# Shaping a minibinder against a MerR transcriptional regulator

The target is a DNA-binding transcriptional regulator of the MerR family, or possibly one domain of it.

Target sequence: MDLSIGEVAQRSGLSVHALRFYEREGLFVNPVRRLSNGRRIYHEEDLEWLAICTKLRSSGMSLAVIRQYIELVRQGPGNEHERLELLRRHQNHVEAQIRELQGTLDVMRNKVRIYEDHVARGEADRLWNPSHPDTEQRSEPPCSASQEITQPIRRPRTHAHQDR

The starting binder, a helical protein of 90 residues: MSFKELLERLDEDGDDEIVDEAIDRAMSRFLDGGNVEELEELASYLIKSDNEDVIKDLAYYFYMRAEDSDNEEQREVYLRMKERLQEHLQ

The two are predicted to dock like this:
């Protein structure tokens, strides 16, 4: 069944602009074909691949790695071990990111706990202050929550925010 | 074909393939040598021509490149280009 770019956009939930981007970046297993009048033509299996690509992108997988996966698929059956290894490496990467984020969250929970204790006791002027020497004898300087940028995060949700 | 000649083809035709070629050319110069001039020229040309559909395509393109890039300097360029194009669309 032949599908237009507009029909694919409606059924996939992707914009026409995203579909053009996918084509440009080699994210279709089969090259997008054109009719004699230049219009793009798609098939049902393209929708299946778009769903897979969308899931992989939402997991934080880079376009380069997704292209590697697509190349393995284009080669046909017999390379399932390679596909698994590629997916396993990404799984390990995501698990490492989760551990890193949990560590950041633990730091912030501790800072919040310290501030909650001081606010509850009316001791906010004892929090970290460069001109207030008593705060340096406490075990931890206070942290401004808006300034905690200890980790560069490649967030998987960013790929899920494509409603353009 | 020169980049200026390629941009003149955008005015006459607006063909998806010409847009793709212009993007490929400008991106190759940027990625290979850090030269942003053709990217900026492409954006300026599209804004002047007020071709909203192509401007949306290019804004989405830069958005996706920014999201996928590990290179902070390149990401900054992509975000600047995206924001410039989006401001025109309002």

The site on the target is largely helical and rich in arginine, with R20, R24, R40 and R57 alongside H17, A18, F21 and L63. The binder meets it mainly through helices 2 and 4. All structures and effects on binding described here are computed predictions, not laboratory measurements. Each step mutates the best design so far, called the reference, and is compared with it.

## Step 1: D16→S + D24→N + D57→P + D68→N

Binder D16 forms salt bridges with target R20 and R40, and D24 with target R24. Binder D57 engages target H17 and R20, while D68 hydrogen-bonds to the backbone of target L63.

Predicted binding is greatly reduced, and no reliable pose emerges. Lost negative charge and a proline within helix 4 are both plausible causes.

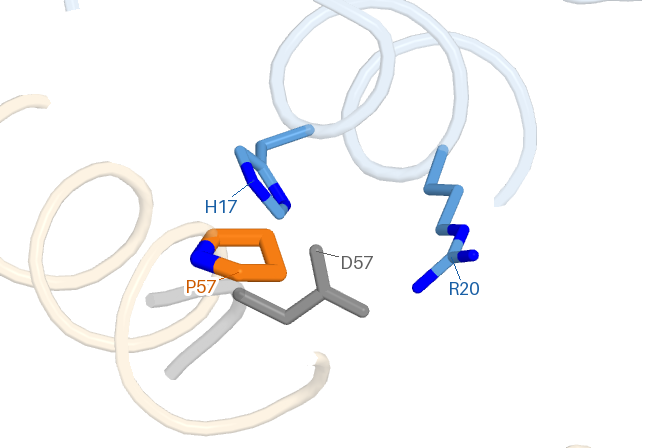
D57→P overlaid on the reference pose, with the old side chain gray, the new one orange, and target H17 and R20 blue. Each close-up shows one of several predicted models, with close polar atoms joined by dashes; the description keeps to bonds found in a majority of the models.

## Step 2: I23→S + R75→Y

Binder I23 rests against target R24, and binder R75 lies near the like-charged target R154.

The variant comes out far behind in the prediction, with no settled placement. Losing the isoleucine's nonpolar bulk may outweigh any relief of repulsion, although the mutations cannot be separated.

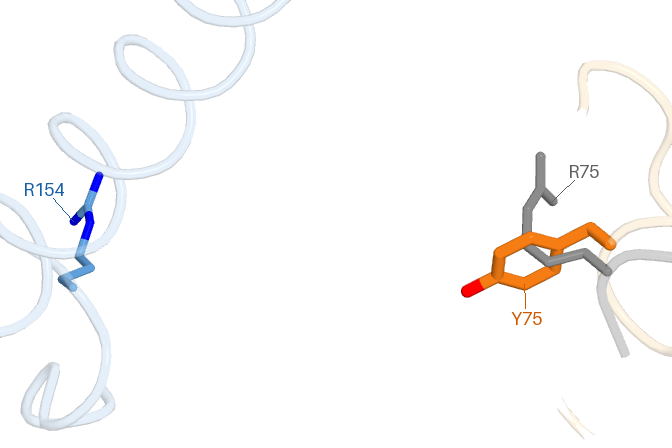
R75→Y beside target R154.

## Step 3: M64→Q

Binder M64, in helix 4, lies against target F21 and R57.

Predicted binding is essentially unchanged, and the starting design remains the reference. Glutamine keeps the F21 contact and hydrogen-bonds to R57, and binder D68 gains contact with target S62. These gains may be offset by lost salt bridges from binder D24 and D53 to target R24 and R20.

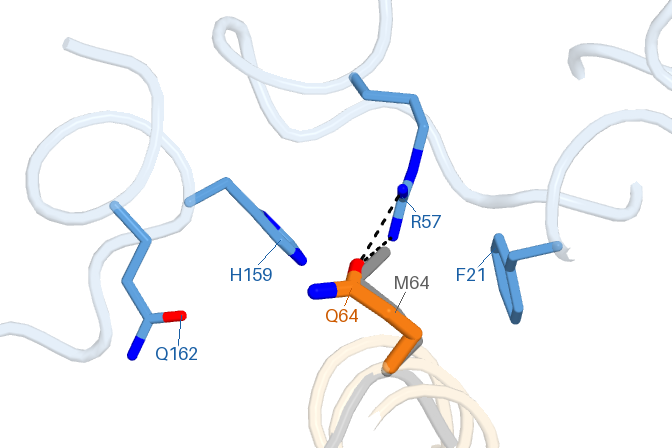
M64→Q with target F21 and R57.

## Step 4: D57→E + S69→N + R75→M + Q86→M

Binder D57 holds target H17 and R20, and loop residue S69 makes a backbone hydrogen bond with target R154. In binder helix 5, R75 is near that same arginine and Q86 grazes target R164.

Computed binding goes down, and the pose becomes uncertain. The longer glutamate may fit poorly at position 57, but any of the mutations could contribute.

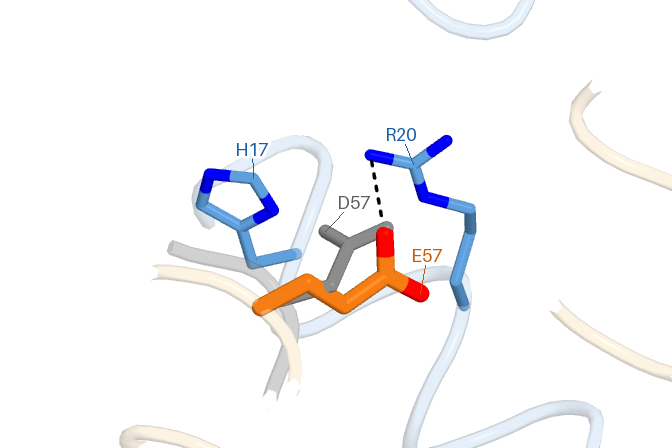
D57→E with target H17 and R20.

## Step 5: Y61→M

Binder Y61, in helix 4, leans on target F21 and R24.

The modelled interface improves, and this variant becomes the reference. Methionine retains only the F21 contact, while binder D16 loses its salt bridge to target R20 and binder D57 its packing there. The contacts do not explain the gain, though a flexible side chain may sit more easily against F21.

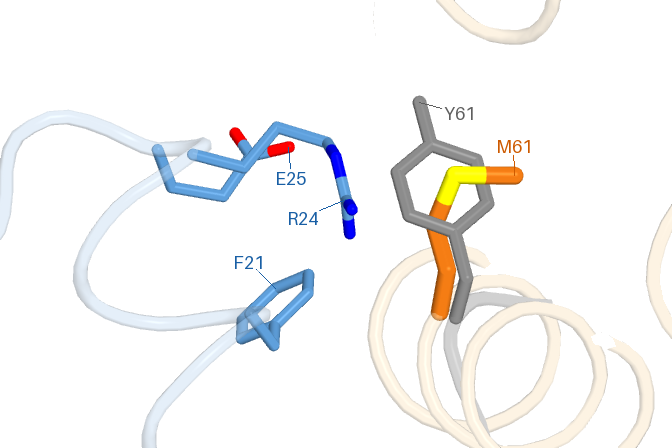
Y61→M with target F21, R24 and E25.

## Step 6: D24→V + M64→E

Binder D24 now only brushes target R24, while binder M64 contacts target F21, R57 and H159.

The variant is predicted to bind more tightly, so both mutations are carried forward. V24 has no lasting target contact. E64 still lies against F21 and forms a salt bridge with R57, as binder D68 now does too. Binder Y60 and Y63 lose contact with target Q162. Charge pairing at R57 is a likely benefit, but the valine may also contribute.

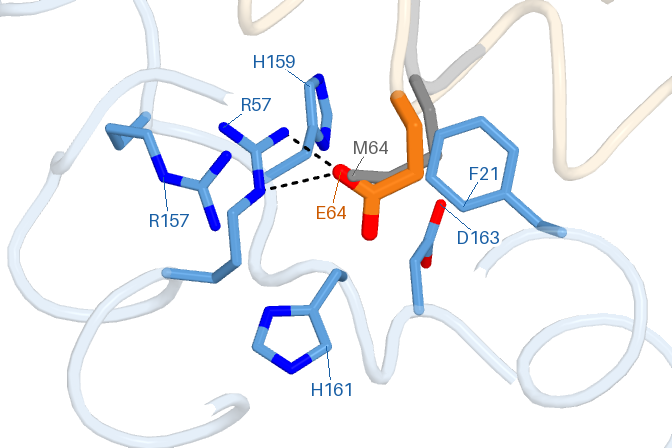
M64→E with target F21, R57 and H159.

## Step 7: E64→F

Binder E64 touches target F21 and pairs with target R57.

The modelled interface deteriorates. Phenylalanine contacts target F21, R57 and L63 but cannot form a salt bridge, suggesting that charge is worth more here than added nonpolar surface.

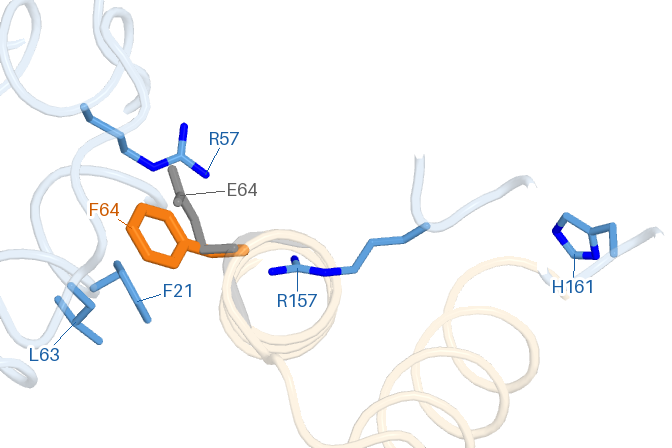
E64→F with target F21, R57 and L63.

## Step 8: E21→D

Binder E21, in helix 2, makes no consistent contact with the target.

Computed binding goes down sharply, leaving no dependable pose. The contacts offer no explanation, although aspartate's lower helix propensity could matter.

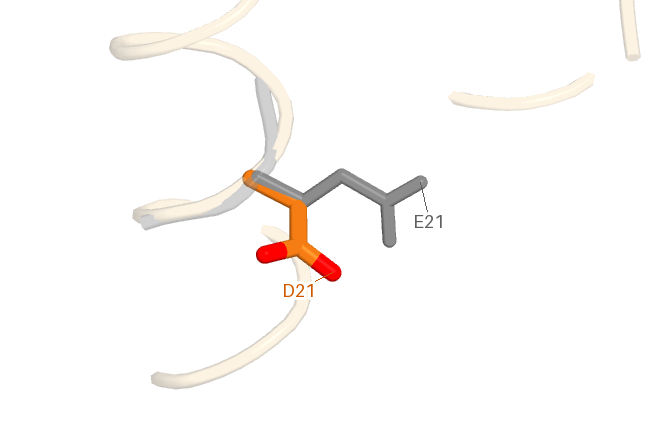
E21→D overlaid on the reference pose, with no target residue close enough to draw.

## Step 9: N51→A + Y60→F + Y63→N + E64→M

Binder Y60 covers target H17, A18 and F21, and binder E64 engages target F21 and R57. Binder N51 and Y63 have no stable target partners.

Predicted binding is strongly reduced. F60 keeps the tyrosine's contacts, A51 and N63 remain unengaged, and M64 touches only F21. The lost salt bridge is a reasonable suspect, in line with step 7, but is not isolated here.

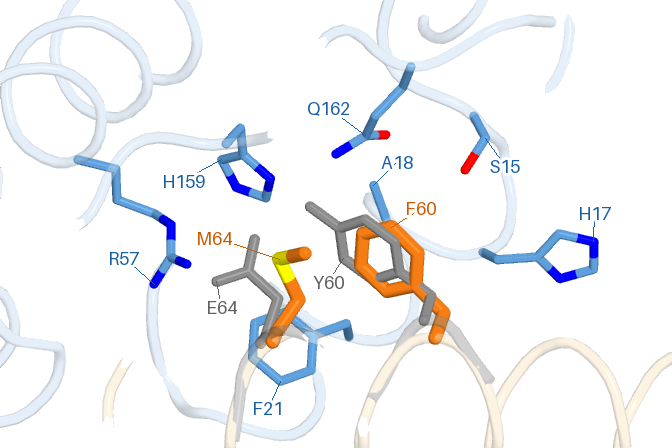
Y60→F + E64→M with target H17, A18, F21 and R57.

## Step 10: D57→E + A59→I + E67→K + D68→E

All lie in binder helix 4. D57 engages target H17, R20 and R24, A59 skims target R164, E67 contacts target R157, and D68 holds target R57, S62 and L63.

The modelled interface deteriorates markedly, and the pose shifts. E57 keeps its salt bridges but lacks the H17 hydrogen bond, and I59 finds no target partner. E68 no longer pairs with target R57, while K67 brings positive charge near it. Target R20 trades binder D53 for D16. Altered acid reach and repulsion may both contribute.

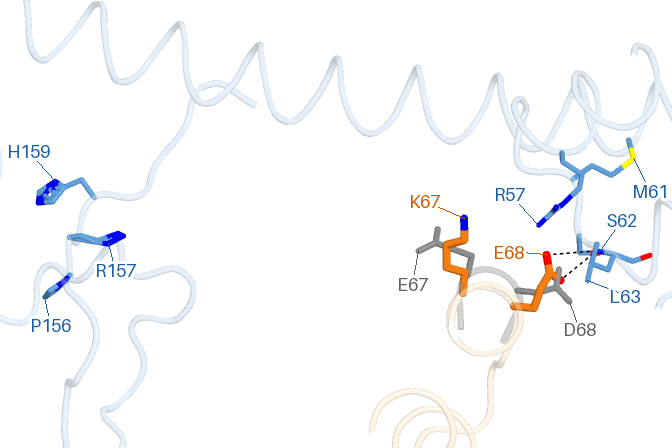
E67→K + D68→E with target R57, S62, L63 and R157.

## Step 11: I18→F

Binder I18, in helix 2, has no persistent target contact.

This variant comes out far behind in the prediction and cannot be placed reliably. Interface contacts do not account for this, so the effect is presumably indirect.

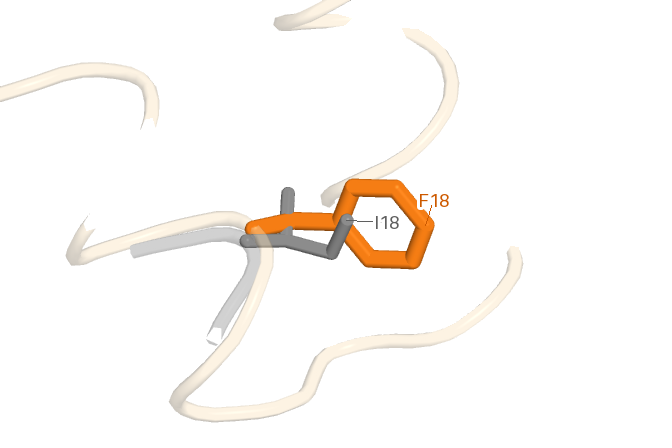
I18→F overlaid on the reference pose, with no target residue near enough to show.

## Step 12: D57→T

Binder D57 hydrogen-bonds to target H17 and forms salt bridges with target R20 and R24.

Computed binding goes down steeply, with no clear pose. This single mutation shows that the position matters, probably because neutral threonine cannot pair with the arginines.

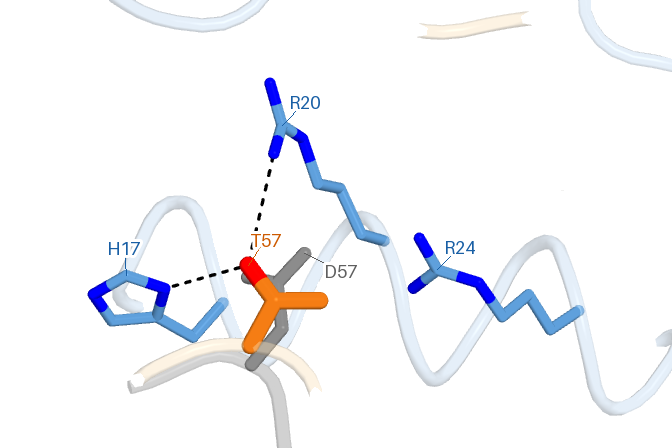
D57→T with target H17, R20 and R24.

## Step 13: D53→Y

Binder D53, early in helix 4, forms a salt bridge with target R20.

The variant is predicted to bind far more weakly, and its placement is unresolved. The missing charge, the bulky ring or both may be responsible.

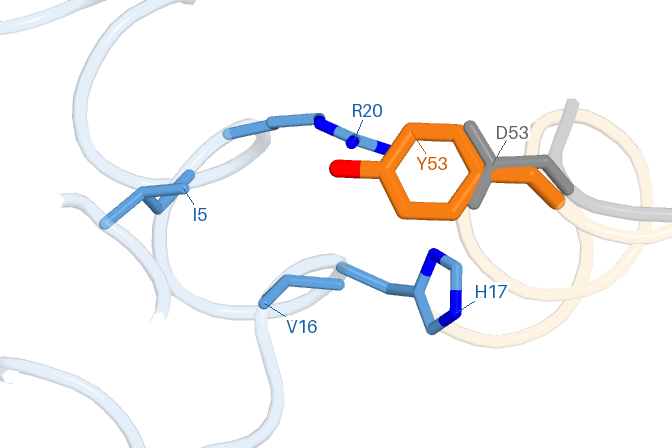
D53→Y overlaid on the reference pose, near target V16, H17 and R20.

## Step 14: D57→A + E67→I

Binder D57 links target H17, R20 and R24, and binder E67 rests on target R157.

Predicted binding is again greatly reduced, without a trustworthy pose. Given step 12, removing the aspartate could be enough, leaving the effect of I67 unknown.

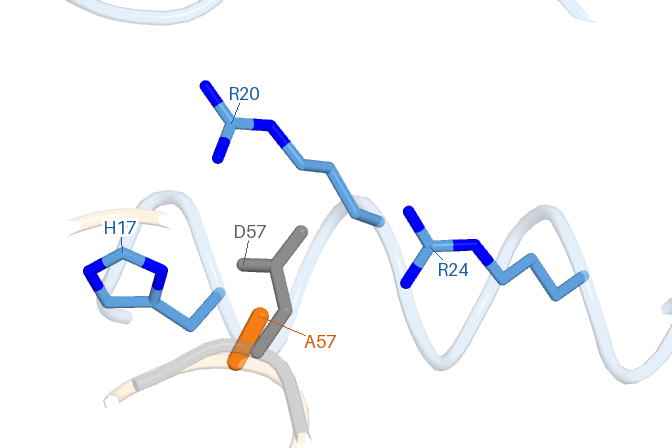
D57→A overlaid on the reference pose, with target H17, R20 and R24.

## Step 15: I18→F + Y63→R + R75→Q + Q86→K

In the reference, still the design from step 6, none of these binder residues contacts the target consistently.

The variant comes out ahead in the prediction and becomes the reference. Of the new residues, only R63 in helix 4 reaches the target, lying against A160 and D163. Arginine may suit the acidic D163, but no variant tests it alone. I18→F, very costly by itself, is tolerated here for reasons the contacts do not reveal.

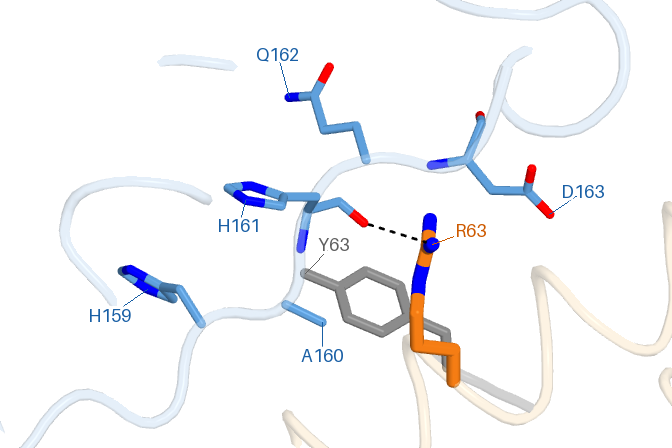
Y63→R beside the target loop from H159 to D163.

## The resulting design

The best design is that of step 15, carrying I18→F + D24→V + Y61→M + Y63→R + M64→E + R75→Q + Q86→K. It comes out far ahead of the start in the prediction, with a confidently modelled interface.

Final sequence: MSFKELLERLDEDGDDEFVDEAIVRAMSRFLDGGNVEELEELASYLIKSDNEDVIKDLAYMFRERAEDSDNEEQQEVYLRMKERLKEHLQ

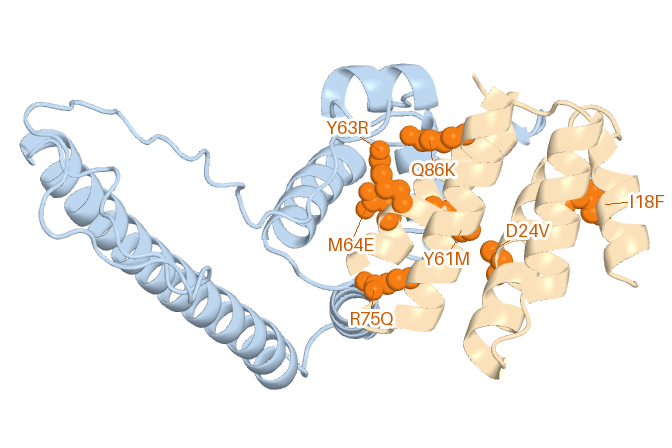
The final complex, with the target pale blue, the binder pale orange and side chains that differ from the start as orange spheres.

## What this target wants from a binder

The predictions favor an acidic face matched to the target's arginines. In binder helix 4, D53 pairs with target R20, and D57 with target R20 and R24 while hydrogen-bonding to H17. Binder E64 and D68 pair with target R57, and D68 also meets the backbone of target L63. Single mutations support the choices at 53, 57 and 64. From helix 2, binder D16 and D20 reach target R34 and R40, and binder D20 and I23 meet target R24.

Around target F21, the predictions favor nonpolar packing, supplied by an aromatic ring at binder position 60 and methionine in preference to tyrosine at 61. Arginine at 63 adds contact with the target loop, though its individual benefit is uncertain.

The predictions argue against removing the central acids, and every variant that replaces binder D57 falls behind, even those with glutamate. Proline in helix 4 and positive charge near target R57 are also suspect, though seen only in combinations. Binder positions without target contacts, such as 18 and 21, should not be assumed free to vary.